Side-chain replacements in a minibinder against a YdeI/OmpD-associated protein

The binder covered two regions of the target's surface: a largely polar stretch of loops with aromatic residues at its edge, and a helical patch where hydrophobic side chains lay among glutamates. The target was a Spirochaetaceae bacteriocin-protection protein of the YdeI/OmpD-associated family, and the binder was a 66-residue chain with two helices.

Target sequence: MSKQLLFHSRDEFRKWLQNNCSQDESVWLLFEKGKDSTTLSAHDALKEALCFGWIDGQFGKANESDDTKYSKKFSPRRKKSKWSEKNKKLAEALTQSGLMTEYGLQAIEDAKRDGMWNPQKKKDNLAEKILLLESALIEFPELYDTFKHYPPSGRKTLSYYFADAKKEETKKKRLTQIIDAIKSNKKSVM

Starting binder: SVKDMNDDELDEGYDESMKLFKAVTKIFIAKKNSKKGLSPKQIQIFQELIAKYLNMAKLYQDYLDN

A model of the two together, with the target as the first chain:
Amino acid sequence: MSKQLLFHSRDEFRKWLQNNCSQDESVWLLFEKGKDSTTLSAHDALKEALCFGWIDGQFGKANESDDTKYSKKFSPRRKKSKWSEKNKKLAEALTQSGLMTEYGLQAIEDAKRDGMWNPQKKKDNLAEKILLLESALIEFPELYDTFKHYPPSGRKTLSYYFADAKKEETKKKRLTQIIDAIKSNKKSVM
Amino acid sequence: SVKDMNDDELDEGYDESMKLFKAVTKIFIAKKNSKKGLSPKQIQIFQELIAKYLNMAKLYQDYLDN
Repeated sequence: MSKQLLFHSRDEFRKWLQNNCSQDESVWLLFEKGKDSTTLSAHDALKEALCFGWIDGQFGKANESDDTKYSKKFSPRRKKSKWSEKNKKLAEALTQSGLMTEYGLQAIEDAKRDGMWNPQKKKDNLAEKILLLESALIEFPELYDTFKHYPPSGRKTLSYYFADAKKEETKKKRLTQIIDAIKSNKKSVM
Repeated sequence: SVKDMNDDELDEGYDESMKLFKAVTKIFIAKKNSKKGLSPKQIQIFQELIAKYLNMAKLYQDYLDN
């Protein structure tokens, strides 16, 4: 059974982090379910974790089958860990309020050095490409239904082919080819 | 799975789901208001897509608000 720690306040967890944040090992924190919690909230624990270069993640159960609680895994941020926009804003606010520590600042500097603070946002998202083709096929509900039930590889292949067209004229041509392929139950336009 | 995501991954999942929800909603409104309009079947398909991405965003939100 993994050790699970219960903290009653931000200050209590902060003191633990001051003494332990340089360790490599993760720790599990217990949180009370519901609105009547008398202990540290998961959100406030995240705030303190960020101040010390730590992050939360994986959910778990409380030990001894206590269904009034749940756990979350807290760990040092790993190398080349990207930062979400929400957590960047939260870290900036914690810095402005004077709560950030040298450990948290070092984690931010490491992320900036590694290109993980402002990574280039990639537009090559399969879900967006599938949405584009699905939206075009809605004019043809039977073909839409056939496409919807294609295996993932077929949906990916056709979606890239459609979405990679830059000009509207090319998109129309490729849509016609895709329509013909779907009518023939093929997974590509060849 | 969503249960295994860290807070940064949950935030990204929520933002992506909301982006897709907004994109499909914009397409739906534009086509519904066009002169051609949408058939009842086409409306049903768009509503199902909109609900799909909204429910994905709600799932990520639930894990973030925990």

Nothing was measured at the bench; all structures and effects on binding were computed. Each step made one replacement in the template, meaning the best design up to that point, and was judged against it.

Step 1. D7S replaced a first-helix aspartate that formed a salt bridge with target K86 and hydrogen bonds with N87 and the D56 backbone, close to the negative charge of D56. The replacement was predicted to help binding and was carried forward. Serine gave up the salt bridge but hydrogen-bonded to both D56 and N87. A small, neutral hydroxyl probably relieved the repulsion while still satisfying these polar neighbours.

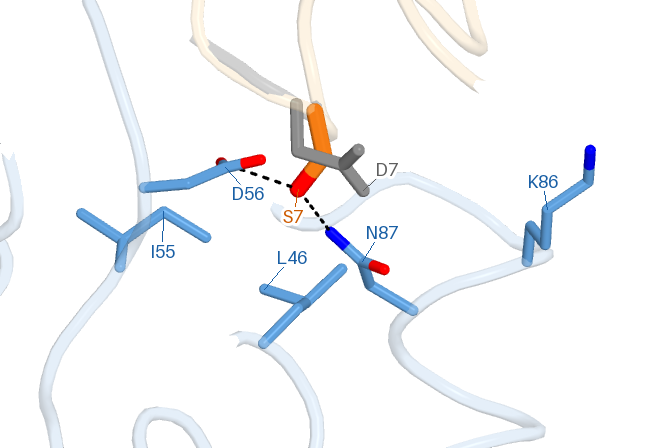
D7S, with the old side chain in gray, the new one in orange, and target L46, I55, D56, K86 and N87 in blue. Dashes in these pictures mark polar contacts in a single prediction; the text follows the consensus of the predictions, so the two can differ.

Step 2. K41Y altered a second-helix lysine that rested against target P141. The variant's computed affinity roughly matched that of the template, which stayed as it was. Tyrosine lay against the same proline, and its ring apparently offered little beyond what the lysine had supplied.

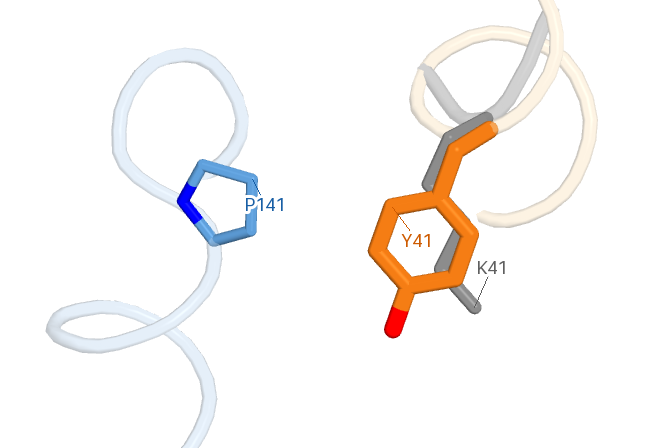
K41Y beside target P141.

Step 3. S7K exchanged the serine that hydrogen-bonded to target D56 and N87. Introduced into this binder, it was a predicted setback, and serine stayed. Lysine touched target L46 and D56 but lost the bond to N87 and brought its positive charge near K72. Binder K3 and D4 also lost hydrogen bonds to target F59 and Q58, suggesting that the long, charged side chain unsettled the adjoining loop.

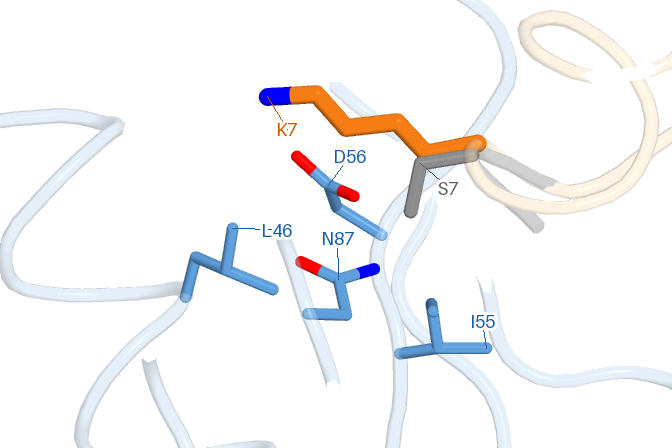
S7K with target L46, I55, D56 and N87.

Step 4. K41H changed the lysine lying against target P141. The computed verdict was essentially unchanged binding, and the template was retained. Histidine kept the proline contact, while binder L49 gained one with target L131. Position 41 seemed able to cover P141 with quite different side chains.

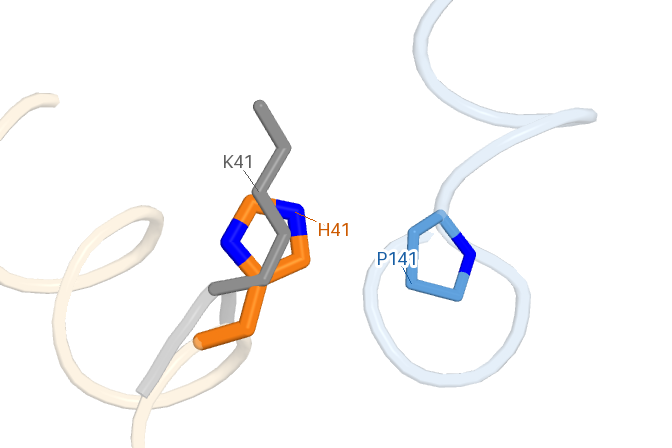
K41H beside target P141.

Step 5. D62W replaced an aspartate, late in the second helix, that had no consistent contact with the target. For predicted binding it was beneficial, and it entered the template. Tryptophan settled against target F59, which binder N66 ceased to touch. An uncharged aromatic residue may have suited this neighbourhood better than a carboxylate.

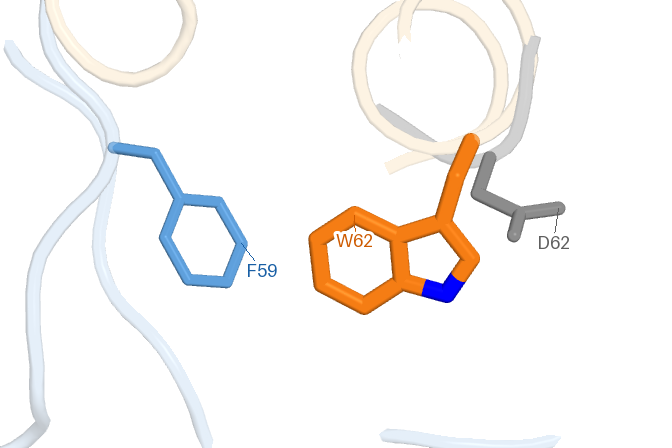
D62W beside target F59.

Step 6. N66F altered the binder's last residue, which leaned on target Y70 and made backbone hydrogen bonds to Y70 and K72. It did not appreciably change modelled binding and was set aside. Phenylalanine contacted target F59 and Y70, and binder K31 gained a salt bridge with target E139. The backbone bonds and binder W62's contact with F59 disappeared, however, so gains and losses may have cancelled.

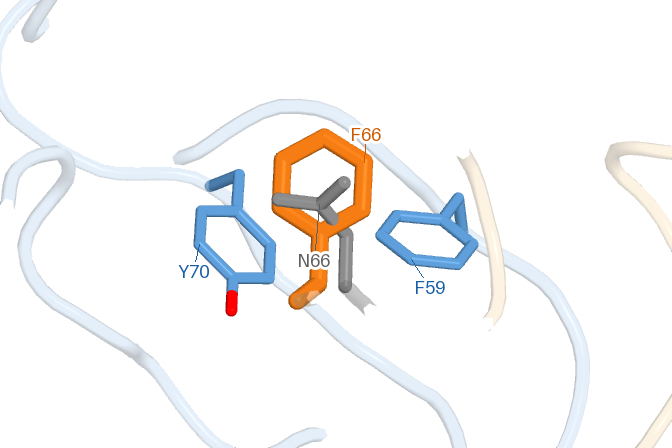
N66F with target F59 and Y70.

Step 7. D4H exchanged an aspartate in the binder's opening loop that touched and hydrogen-bonded to target Q58. Predicted affinity was about level with the template's, so aspartate remained. Histidine reproduced both interactions, implying that Q58 did not need a negatively charged partner.

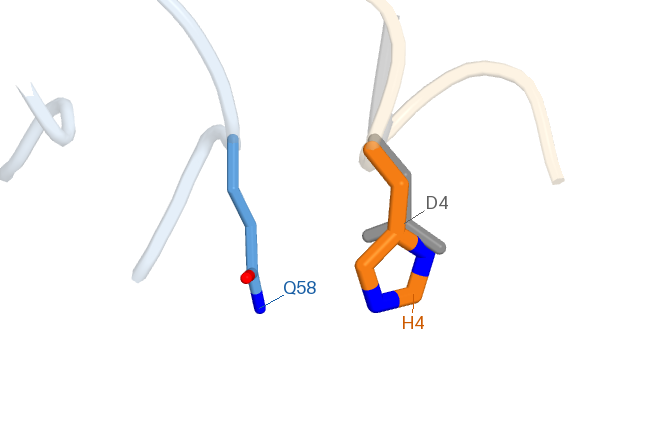
D4H beside target Q58.

Step 8. N66Q lengthened the terminal asparagine, which lay against target Y70 with backbone hydrogen bonds to Y70 and K72. In this binder it was a neutral change for predicted binding and was not kept. Glutamine preserved the Y70 interactions and reached target F59 but lost the bond to K72, plausibly an even trade.

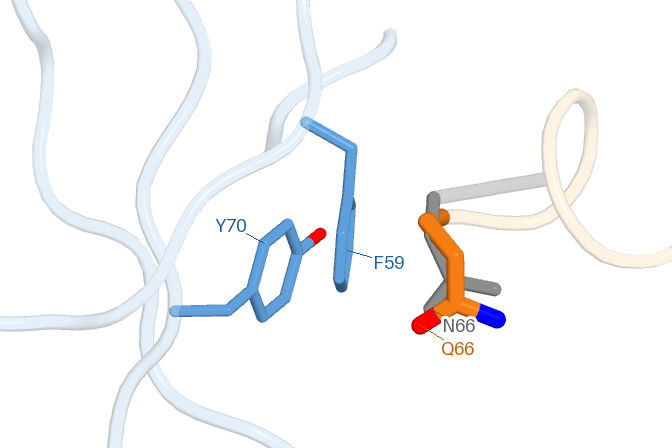
N66Q with target F59 and Y70.

Step 9. I45L replaced a second-helix isoleucine nestled against target I138, P141 and Y144. The modelled verdict was improved binding, and the variant became the template. Leucine met the same residues, but elsewhere binder L49 and Y53 gained contacts with target E134 and L131, respectively, and binder K31 formed a salt bridge with target E139. Moving the side chain's branch point may have let the helix sit more snugly, and leucine also generally favors helices more than isoleucine does.

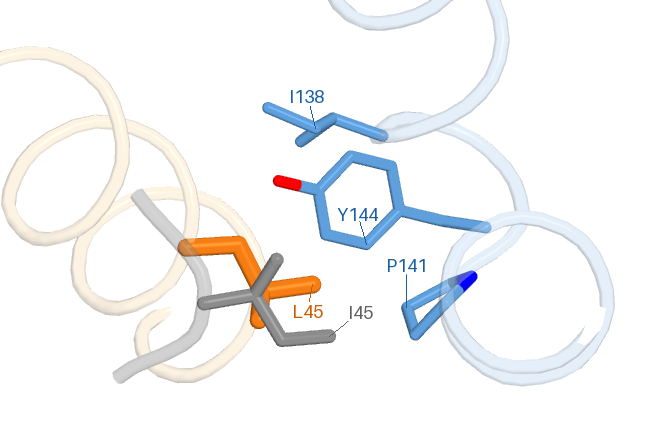
I45L with target I138, P141 and Y144.

Step 10. A23I enlarged a first-helix alanine that only grazed target L131. For computed binding the replacement was beneficial, and it was carried forward. Isoleucine pressed against target E128 and L131, although the salt bridge from binder K31 was lost. The larger hydrophobic group probably filled space that alanine had left open.

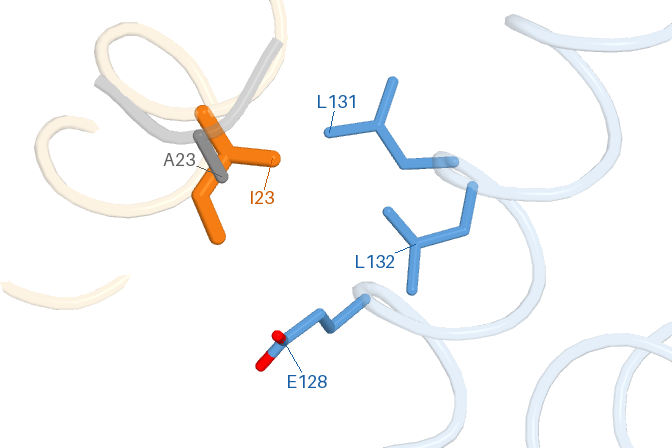
A23I with target E128, L131 and L132.

Step 11. D8A shortened a first-helix aspartate that formed a salt bridge with target R77, hydrogen-bonded to S84 and N87, and lay against K82, W83 and S84. It was predicted to hurt binding severely and was discarded. Alanine kept only the contacts with K82 and S84. A new salt bridge from binder E12 to target K82 and a contact between binder N66 and target F59 apparently could not make up for the carboxylate's polar network.

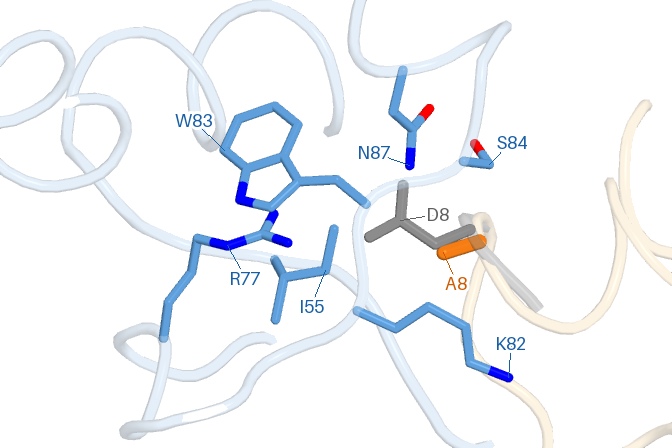
D8A with target I55, R77, K82, W83, S84 and N87.

Step 12. S7K, now made in the updated template, again replaced the serine bonded to target D56 and N87. Computed affinity fell far below that of the template, which was retained. This time lysine formed a salt bridge with D56 besides touching it and L46, but it still lacked the N87 bond and approached the positive target K72. Binder D8 traded contact with target K82 for I55, and binder W62 left target F59. The lysine's bulk and repulsion probably outweighed its new charge pair.

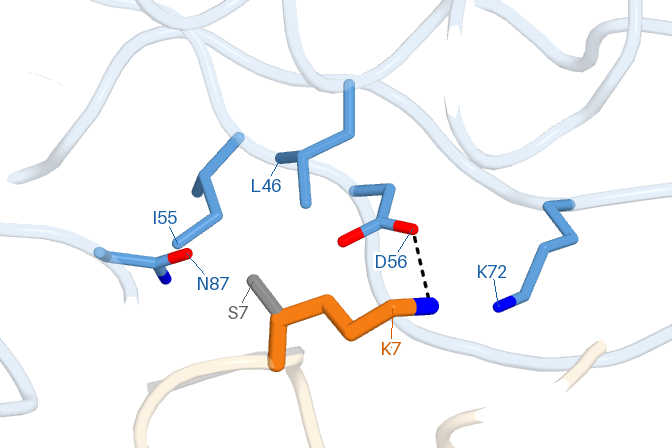
S7K with target L46, I55, D56, K72 and N87.

Step 13. W62Y exchanged the tryptophan resting on target F59. Placed in this template, it was neutral for predicted binding, and tryptophan stayed. Tyrosine only brushed F59, so close contact there did not explain the benefit in step 5. Removal of the aspartate, common to both aromatic variants, may have mattered more.

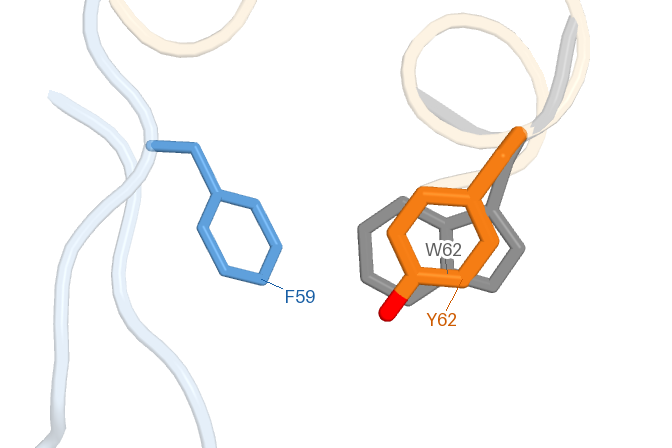
W62Y beside target F59.

Step 14. M5F altered a loop methionine that made only glancing contact with target G57 and Q58. The predicted verdict was little change in binding, and the replacement was not adopted. Phenylalanine remained just as peripheral, suggesting that neither side chain contributed much to the interface.

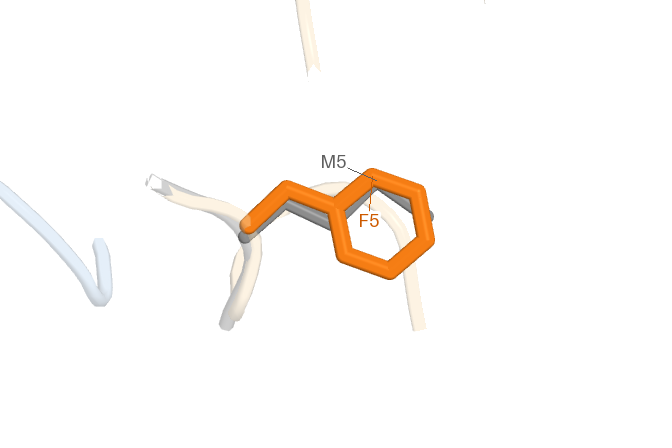
M5F, with no target residue near enough to be drawn.

Step 15. S7P replaced the serine whose backbone bonded to target D56 and whose hydroxyl bonded to D56 and N87. For modelled binding it was strongly detrimental, and serine was kept. Proline touched D56 but made none of those bonds, probably because it has neither a hydroxyl nor a backbone amide hydrogen. Binder K3, D4 and E16 also lost interactions with target F59, Q58 and N125, respectively, while binder E9 gained a salt bridge with target R78.

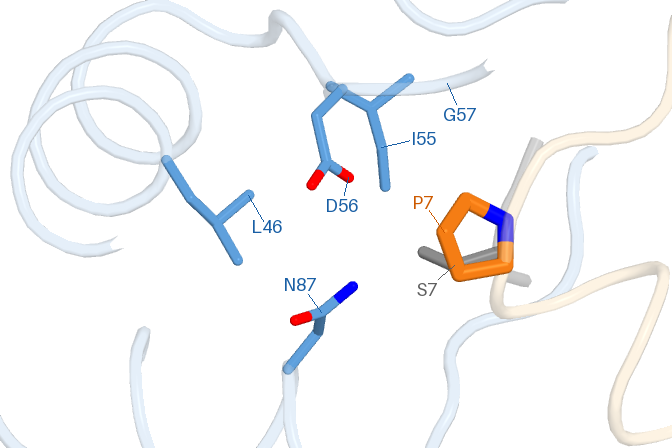
S7P with target L46, I55, D56, G57 and N87.

Step 16. I27W enlarged a first-helix isoleucine that sat against target S135. It was predicted to hurt binding greatly and was dropped. Tryptophan reached target L131 and L132 as well as S135, so the contacts alone did not explain the result. Its rigid ring system may have been too bulky for the space between the helices.

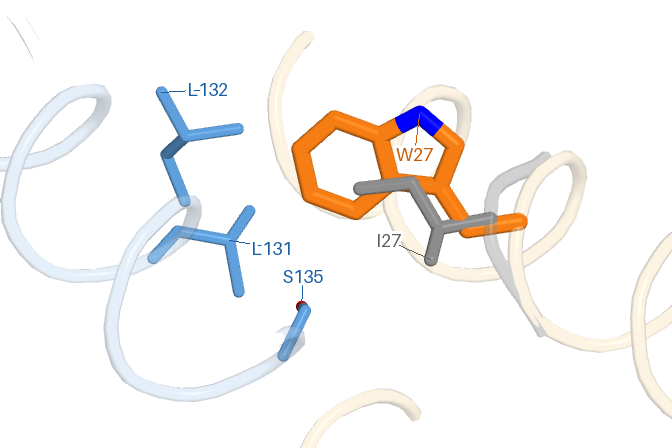
I27W with target L131, L132 and S135.

The best design combined D7S, A23I, I45L and D62W. It was predicted to bind far better than the starting sequence, and its interface was modelled with confidence.

Final binder: SVKDMNSDELDEGYDESMKLFKIVTKIFIAKKNSKKGLSPKQIQLFQELIAKYLNMAKLYQWYLDN

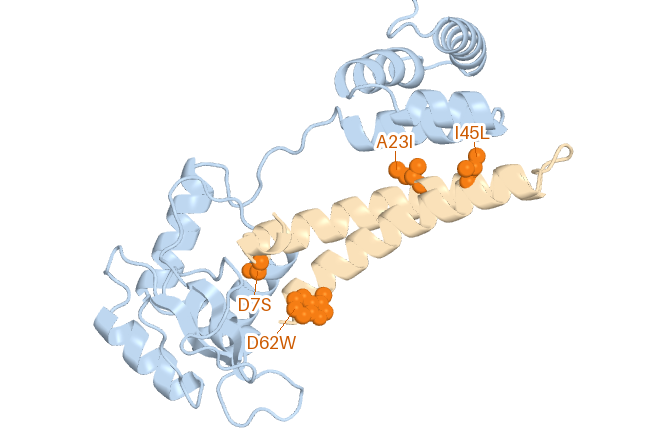
The final complex, with the target in pale blue, the binder in pale orange, and side chains that differ from the start as orange spheres.

On the target's polar loops, the predictions favored closely matched hydrogen bonding. Binder position 8 called for aspartate, which engaged target R77, S84 and N87, and position 7 for a small, neutral serine bonded to target D56 and N87. On the helical patch, they favored medium-sized aliphatic side chains: isoleucine at 23 against target E128 and L131, isoleucine at 27 against S135, and leucine at 45 against I138, P141 and Y144. Near target F59, either tryptophan or tyrosine served at binder position 62, while positions 4, 5, 41 and 66 were indifferent to the replacements tried. The predictions argued against alanine at 8, tryptophan at 27, aspartate at 62, and aspartate, lysine or proline at 7.